# Fitting a nanobody to a strand and two helices of TrbB

How can one binder satisfy exposed backbone, greasy side chains and charged groups within the same small patch? That was the problem posed by this site on TrbB, the type-F conjugative transfer system pilin assembly thiol-disulfide isomerase of Enterobacterales. All structures and binding outcomes described here were computed by a model, and none was measured.

Target sequence: MLTHLLTLLLLLVPSVAEAGTLDDIARLEKKKEEMPPSPPAEPAPVWFRLADGRPVNISHWQIVHFLRSDCVHCHRFNPVLKSVAQQTGLNVFVFSFDGMGDAIFPKVVPVSESVVKDFFAELPRATPTDFLINTRTLVTIPLSQGDISEEALKQRLMETFALAVELGVQ

Starting nanobody: QVQLQESGGGLVQPGGSLRLSCIASGRTDSIKDMGWFRQVPGKERTFVSGINLSSGSTYYVNSVKGRFTISRDRAKNTVYLQMNSLKPEDTAVYYCAADNNFSLYGYWGQGTQVTVSS

Predicted structure:
């Protein structure tokens, strides 16, 4: 990926950054940088239907999944989560408390202290734990803790997206 | 696979009525809900109304409640949208949609134009 958030830095459009100076990157494309880049294309809508029939566009939501590689409940839950994520098109971003993944989620990011503070301020530090995050607003809503069934996870998704609608987050 | 075909669009004066139809064909036994969306050029598609095919339960956005009625004919795999008291702001392309097995509106028709103007 280009390192822009950057643009983000750029962002400033007004507010955005990356290590090293933007100097180097700007030098390469630099030859016309003063025009701000076009905004990223909006993802195609994905219409998720709530229990009462209302659709919600979920294209800006992702699942944040916390695991440990030695967690028995994670081993049972991970296939369930992957199946539901595939059915909805939701991306799964995985944090690992021990820095290791498993066969279902081999790519992980080690948990940091700041991540724990941000996500587990009001929840037990248990695995598996899952959240929905809106990638535009960074609003985070707890989705589930523990080894729950596919039907329970689907029900939680429906309830959690209904809550997002009530909170005005899209 | 499921195919959806809309019909019934047209030009009508403010205060008039139109009835849209959407016929589903193909593997229709997996469809649980059908609904209508509409799109004004340059804007995103927006939901109008939906119906559960088994129970008949309906949902409407506030801007059409009392004016639009969705209904179904299960024998014909068809849903209808009766649109009364039409206003210029109802002008749009209307799309029929159906969900798949997990609450996603994943099947779409080609759209039918509704134009409300004098």
């Amino acid at each position: 990926m280009l390192t822009h958030l950057l643009t983000l830095l750029l962002l400033l459009v007004p507010s955005v950054a990356e290590a090293g100076t933007l100097d180097d990157i700007a030098r390469l494309e630099k030859k016309k940088e003063e025009m701000p880049p076009s905004p990223p294309a909006e993802p195609a809508p994905v219409w998720f239907r709530l229990a009462d029939g209302r659709p919600v566009n979920i294209s800006h939501w992702q699942i944040v999944h916390f695991l440990r590689s030695d967690c028995v409940h994670c081993h049972r839950f991970n296939p369930v989560l992957k199946s539901v994520a595939q059915q909805t098109g939701l991306n799964v971003f995985v944090f690992s408390f021990d820095g290791m993944g498993d066969a279902i989620f081999p790519k992980v990011v080690p948990v940091s202290e700041s991540v724990v503070k941000d996500f587990f301020a009001e929840l037990p530090r248990a695995t598996p734990t899952d959240f929905l995050i809106n990638t535009r607003t960074l609003v985070t809503i707890p989705l589930s803790q523990g080894d729950i069934s596919e039907e329970a996870l689907k029900q939680r998704l429906m309830e959690t997206f209904a809550l997002a609608v009530e909170l005005g987050v899209q | 696979q499921v195919q959806l075909q809309e019909s019934g669009g047209g030009l009508v004066q403010p205060g008039g009525s139109l009835r849209l139809s959407c016929i589903a064909s193909g593997r229709t036994d997996s469809i649980k809900d059908m609904g209508w969306f509409r799109q004004v050029p340059g804007k995103e598609r927006t939901f109008v109304s939906g119906i559960n095919l088994s129970s008949g339960s309906t949902y409407y956005v506030n801007s059409v409640k009392g004016r639009f009625t969705i209904s179904r004919d299960r024998a014909k795999n068809t849903v209808y949208l009766q649109m009364n008291s039409l206003k210029p702001e109802d002008t749009a392309v209307y799309y029929c949609a159906a969900d798949n097995n997990f609450s996603l509106y994943g099947y779409w028709g080609q759209g039918t134009q509704v134009t409300v103007s004098s």

Residues are numbered sequentially along each chain, not by an antibody scheme.

In the starting model, binder residues Phe102 to Tyr105, in the third binding loop (CDR3), lay along the target strand from Trp47 to Arg49 and reached helical residues Thr88 and Lys154. The binder's Asp33 and Asp99 formed salt bridges with target Arg49, while its Phe37, Phe47, Tyr59 and Trp108 added aromatic contacts. Each variant was made from and compared with the reference, the best design so far.

## 1. Phe102Glu and Ser103Asp

The predicted effect of Phe102Glu with Ser103Asp was much weaker binding. Binder Phe102 had touched target Phe48, Thr88, Lys154 and Leu157, and Ser103 had paired its backbone with target Arg49. The variant could not be placed reliably. Two carboxylates probably suited this largely nonpolar patch poorly, though neither could be blamed alone.

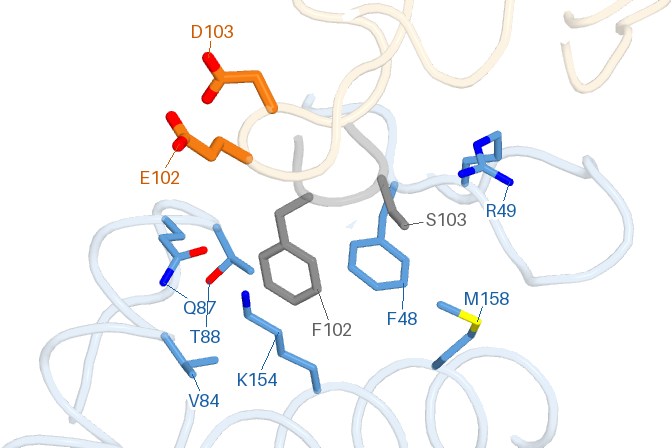
Phe102Glu and Ser103Asp overlaid on the reference pose, with old side chains gray, new ones orange, and target residues including Phe48, Arg49 and Lys154 blue. Only one of the repeated predictions is pictured each time, with dashes for its possible hydrogen bonds; a bond that most other predictions lack is treated as absent in the text.

## 2. Tyr105Met

Incorporating Tyr105Met was predicted to reduce affinity sharply. The tyrosine had rested against target Trp47, Arg49 and Pro55, sharing a backbone hydrogen bond with Trp47. No dependable binding geometry emerged with methionine, whose flexible chain may have been a poor substitute for a flat ring.

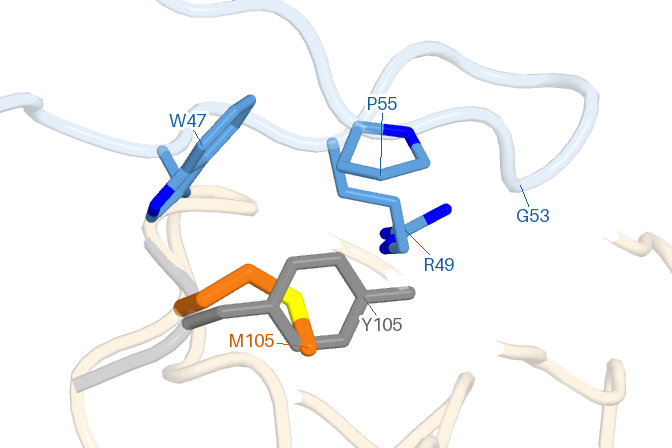
Tyr105Met beside target Trp47, Arg49 and Pro55.

## 3. Tyr105Gln

In terms of predicted binding, Tyr105Gln was a long step backward from the reference. Glutamine offered hydrogen-bonding groups but no aromatic face for target Trp47, Arg49 and Pro55, and the binder's placement became uncertain. Polarity apparently could not replace the ring either.

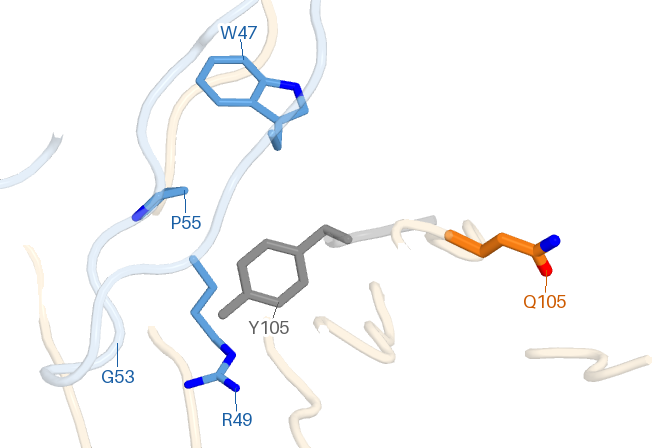
Tyr105Gln overlaid on the reference pose, near target Trp47, Arg49 and Pro55.

## 4. Leu104Tyr

The computed verdict on Leu104Tyr was a major setback. Leucine had nestled between Phe48 on the target strand and Thr88 on a target helix. The model found no convincing arrangement with tyrosine, perhaps because the longer, rigid side chain did not fit there.

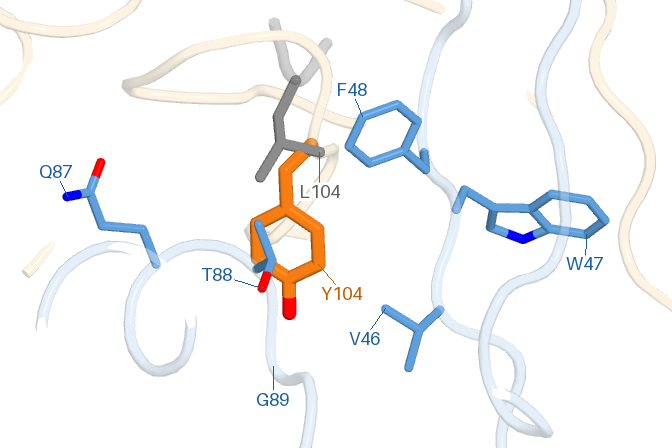
Leu104Tyr among target Val46, Phe48 and Thr88.

## 5. Tyr59Lys

Modelled affinity following Tyr59Lys turned out far lower. This CDR2 tyrosine had covered target Asp52, Gly53 and Arg54. Lysine might have paired with the aspartate, but no trustworthy complex resulted. Loss of the ring and repulsion from the arginine were both plausible causes.

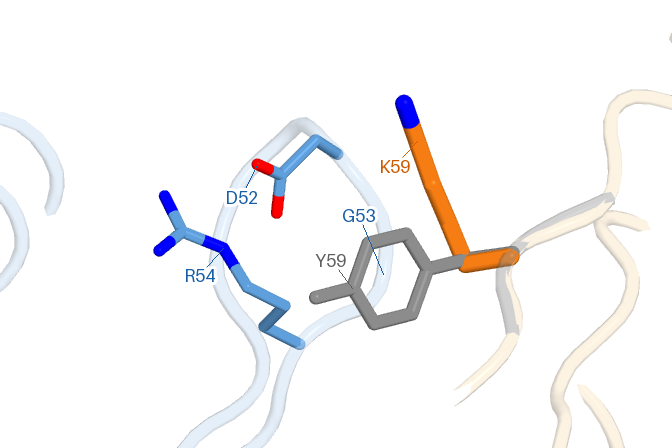
Tyr59Lys overlaid on the reference pose, near target Asp52, Gly53 and Arg54.

## 6. Leu104Lys

With Leu104Lys, predicted binding weakened greatly, and the new contacts could not be established. Taking leucine's place against target Phe48 and Thr88 would probably have stripped water from lysine's charge, a costly exchange without an acidic partner.

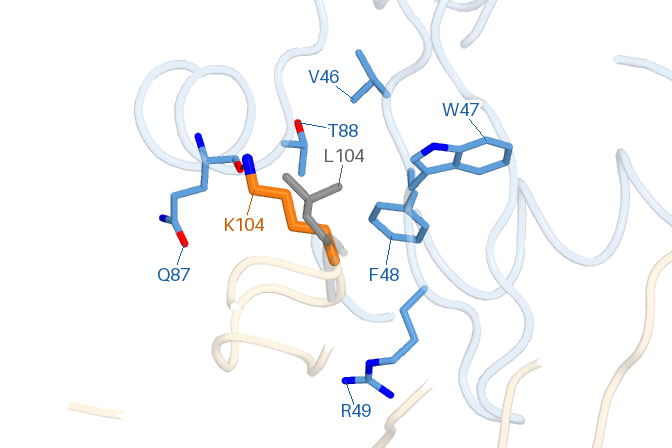
Leu104Lys beside target Phe48, Arg49 and Thr88.

## 7. Ser103Glu

The expected effect of Ser103Glu was far weaker binding. Serine had touched target Phe48 and Arg49, whereas the glutamate variant had no well-defined position. A nearby arginine does not guarantee a salt bridge, and the acid may instead have faced the phenylalanine ring. The starting design remained the reference.

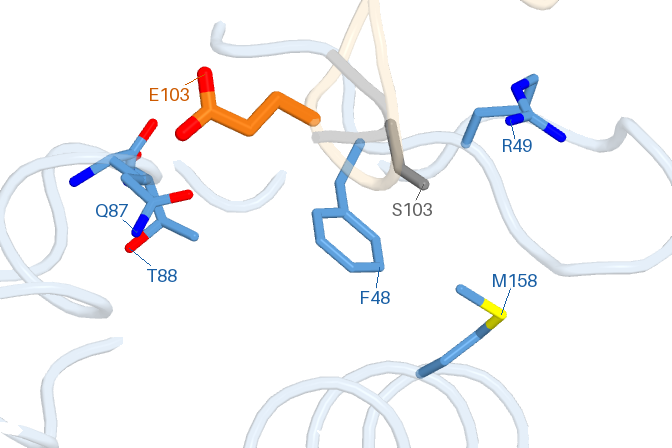
Ser103Glu overlaid on the reference pose, near target Phe48, Arg49 and Met158.

## 8. Phe102Tyr

Incorporating Phe102Tyr was predicted to boost affinity greatly. The ring kept its contact with target Lys154 but traded Phe48, Thr88 and Leu157 for Val84 and Gln87, and the tyrosine hydrogen-bonded to target Glu150. Elsewhere, binder Asn101 gained a backbone hydrogen bond to target Lys154, and target Arg49 gained packing from binder Asp99 while losing it from Ser103.

The added hydroxyl seemed to give the ring a polar anchor among the helices. This variant became the reference.

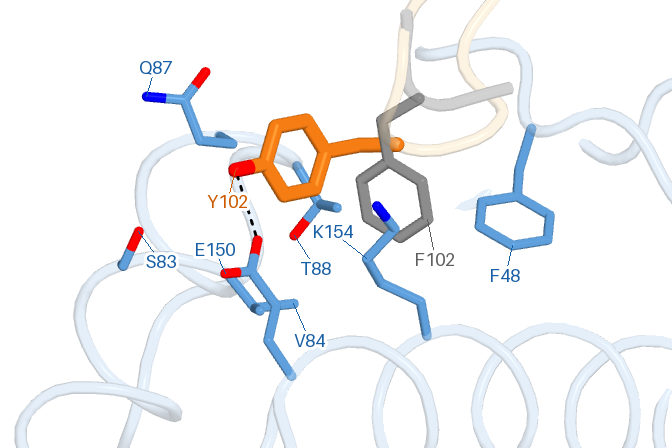
Phe102Tyr among target Val84, Gln87, Glu150 and Lys154.

## 9. Tyr59Met and Leu104Gln

In terms of modelled binding, Tyr59Met with Leu104Gln fell far behind the reference. Methionine still touched target Asp52 and Gly53 and added Arg54, but lacked the hydrogen bond that tyrosine made to the Asp52 backbone in the reference. Glutamine kept leucine's contact with target Val46 and bonded to the Thr88 backbone, but left Phe48. Binder Tyr102 also lost its contact with target Val84 and its bond to Glu150. Either swap, or both, could have been responsible.

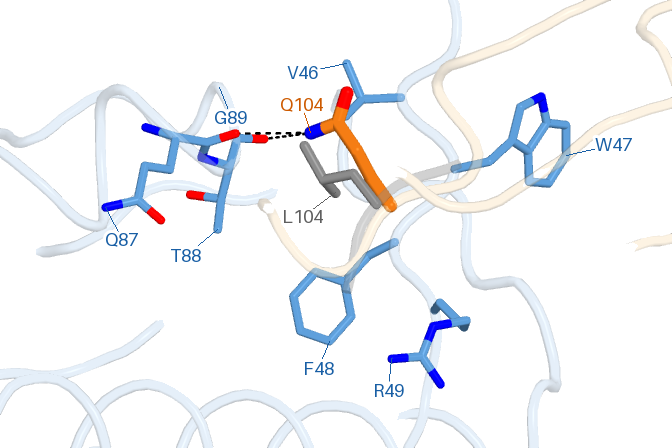
Leu104Gln beside target Val46, Phe48 and Thr88.

## 10. Leu104Tyr

The prediction for Leu104Tyr, now alongside binder Tyr102, was again a severe setback. Leucine's contacts with target Val46, Phe48 and Thr88 gave way to an uncertain complex. Changing the neighbour had apparently made no room for a ring here.

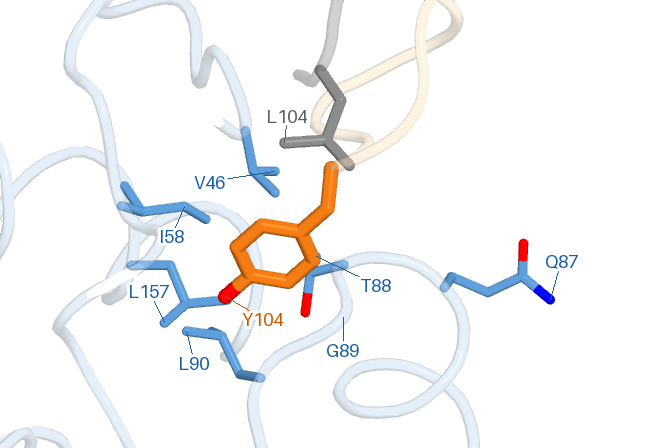
Leu104Tyr overlaid on the reference pose, near target Val46, Ile58 and Thr88.

## 11. Leu104Ala

Computed affinity following Leu104Ala turned out much lower. Where leucine had pressed against target Val46, Phe48 and Thr88, alanine only grazed Trp47, Gln87 and Thr88. Binder Asn100 gained a hydrogen bond to the target Gln87 backbone, and binder Tyr102 settled against target Glu150, but these gains apparently could not offset the missing hydrophobic bulk.

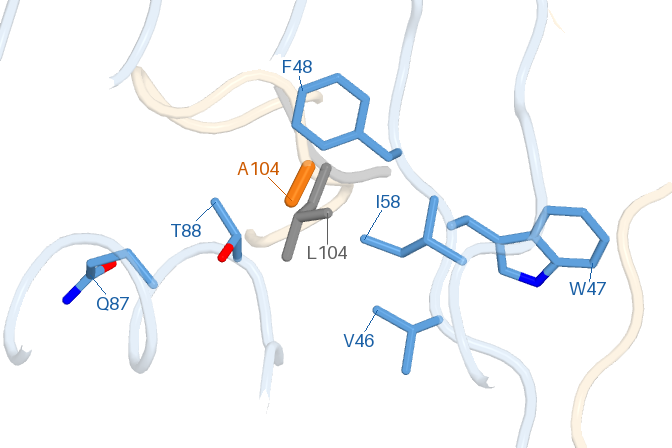
Leu104Ala among target Val46, Trp47, Phe48 and Thr88.

## 12. Tyr105Val

With Tyr105Val, modelled binding weakened drastically, leaving no credible docked arrangement. Valine generally favors strand geometry, but was probably too short to span target Trp47, Arg49 and Pro55 as tyrosine had. Like methionine and glutamine, it lacked a ring.

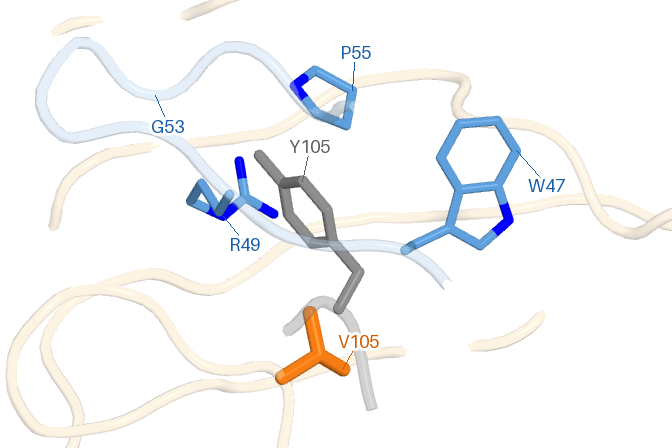
Tyr105Val beside target Trp47, Arg49 and Pro55.

## 13. Leu104Ile

The predicted effect of Leu104Ile was stronger binding. Isoleucine met the same target residues as leucine, Val46, Phe48 and Thr88, while binder Tyr102 gained packing against target Glu150. That gain had also appeared with alanine, so the contacts alone did not explain the result. Branching nearer the backbone may have improved the fit or steadied the extended loop. The swap joined Phe102Tyr in the reference.

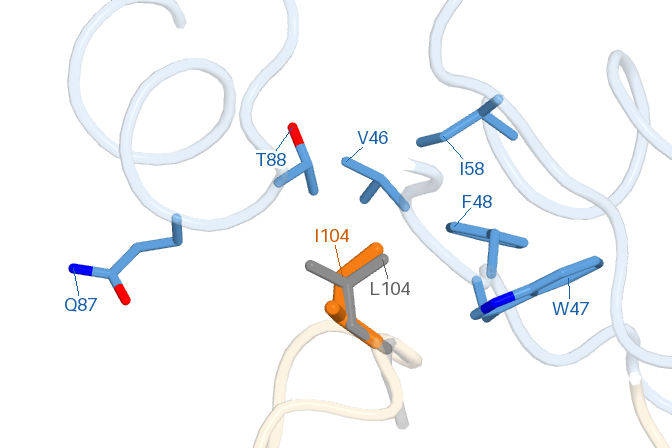
Leu104Ile among target Val46, Phe48 and Thr88.

## 14. Ile104Leu and Tyr105Phe

Incorporating Ile104Leu and Tyr105Phe was predicted to reduce affinity. Both positions kept their partners, with phenylalanine preserving the backbone bond to target Trp47 and the contacts with Trp47, Arg49 and Pro55. Returning to leucine could by itself have explained the decline, so the value of the tyrosine hydroxyl remained unsettled.

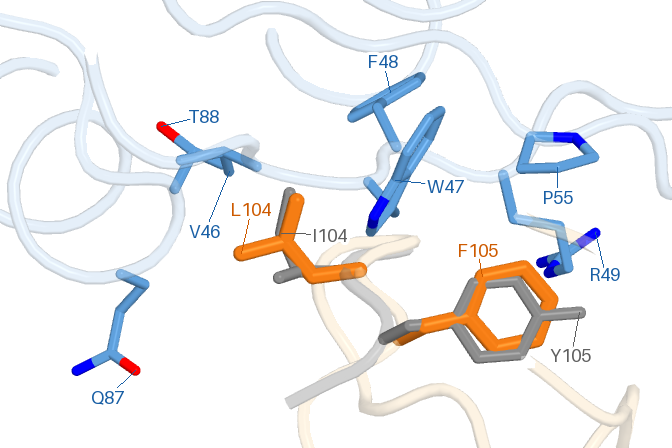
Ile104Leu and Tyr105Phe beside target Trp47, Phe48, Pro55 and Thr88.

## 15. Tyr102Ile

In terms of expected binding, Tyr102Ile was a large step backward. Isoleucine retained target Val84, Gln87 and Lys154 as neighbours and added Thr88, but neither touched nor hydrogen-bonded to Glu150. Together with the phenylalanine comparison, this suggested that tyrosine's reach and polar tip mattered beyond simple hydrophobicity.

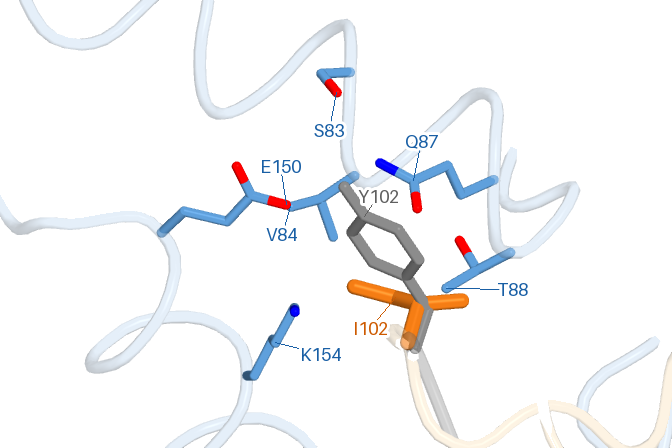
Tyr102Ile among target Val84, Gln87, Glu150 and Lys154.

## 16. Asp33Trp and Ser103Leu

The computed verdict on Asp33Trp with Ser103Leu was a large improvement. In CDR1, tryptophan gave up the salt bridge to target Arg49 but still lay against it and extended to Asp52 and Gly53. Leucine kept serine's backbone bond to target Arg49 and its contact with Phe48, while also reaching Lys154 and Met158. Binder Phe37 gained contact with target Pro55, and binder Tyr105 bonded to the target Gly53 backbone, although binder Tyr102 lost its hydrogen bond to target Glu150.

Extra buried nonpolar surface plausibly outweighed the lost polar interactions, but neither swap was tested alone. Both entered the reference.

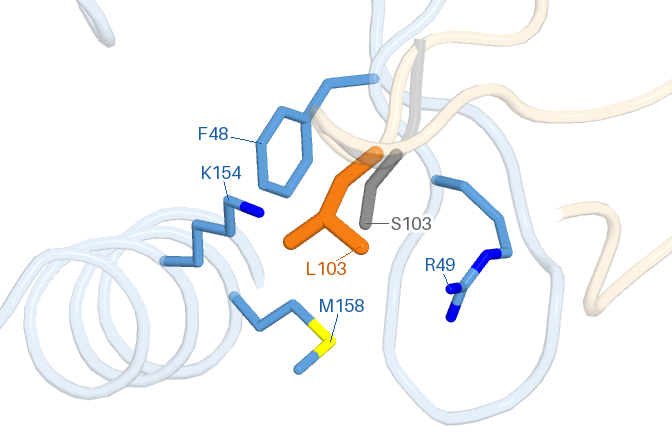
Ser103Leu beside target Phe48, Arg49, Lys154 and Met158.

## 17. Trp33Gln

Predicted affinity following Trp33Gln turned out essentially unchanged. Glutamine stayed against target Arg49 and Gly53 but no longer reached Asp52, so the large ring seemed dispensable. The preceding gain could therefore have come from binder Leu103, from removing Asp33, or from both. The reference kept tryptophan.

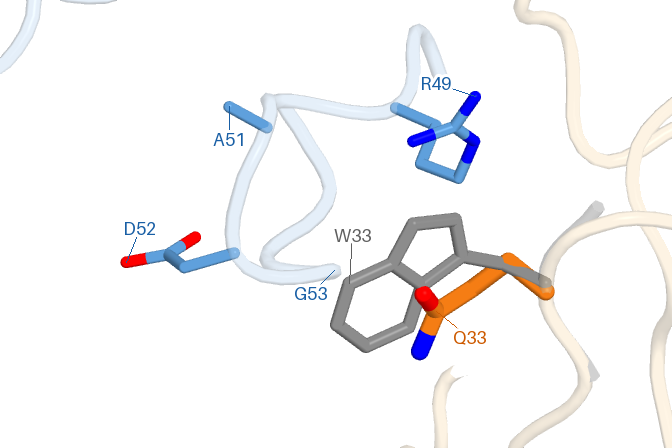
Trp33Gln beside target Arg49, Asp52 and Gly53.

## The resulting design

The best design carried Asp33Trp, Phe102Tyr, Ser103Leu and Leu104Ile. Its interface was modelled with confidence, and it was predicted to bind far better than the starting nanobody.

Final sequence: QVQLQESGGGLVQPGGSLRLSCIASGRTDSIKWMGWFRQVPGKERTFVSGINLSSGSTYYVNSVKGRFTISRDRAKNTVYLQMNSLKPEDTAVYYCAADNNYLIYGYWGQGTQVTVSS

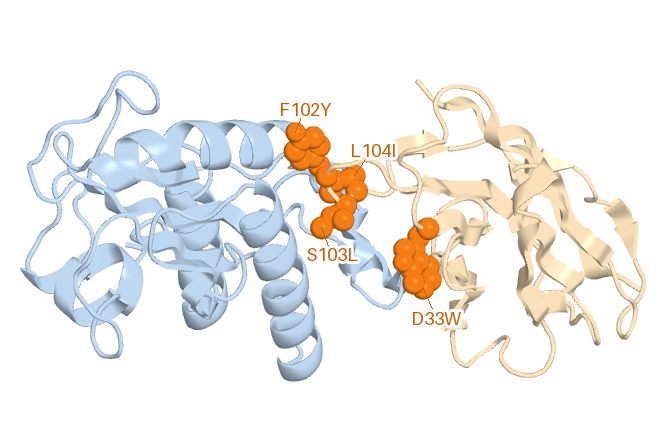
The whole final complex, with the target pale blue, the binder pale orange and side chains that differ from the start as orange spheres.

## What this target wants from a binder

The predictions favored an interface carried by binder positions 102 to 105, with backbone hydrogen bonds to target Trp47 and Arg49. Position 102 did best with tyrosine reaching across the helices toward target Glu150. At 103, the best design placed a nonpolar leucine against target Phe48 and Met158. Position 104 called for a branched aliphatic chain, isoleucine ahead of leucine, and 105 for an aromatic ring, with tyrosine the best supported. Around this core, the binder retained Tyr59, its framework aromatics and the Asp99 salt bridge to target Arg49, while position 33 accepted tryptophan or glutamine.

The predictions disfavored acids in the 102–103 segment, isoleucine at 102, small, charged or aromatic residues at 104, ringless residues at 105, and lysine at 59. Overall, they rewarded close-fitting, largely nonpolar side chains over added charge, even where an opposite charge lay nearby.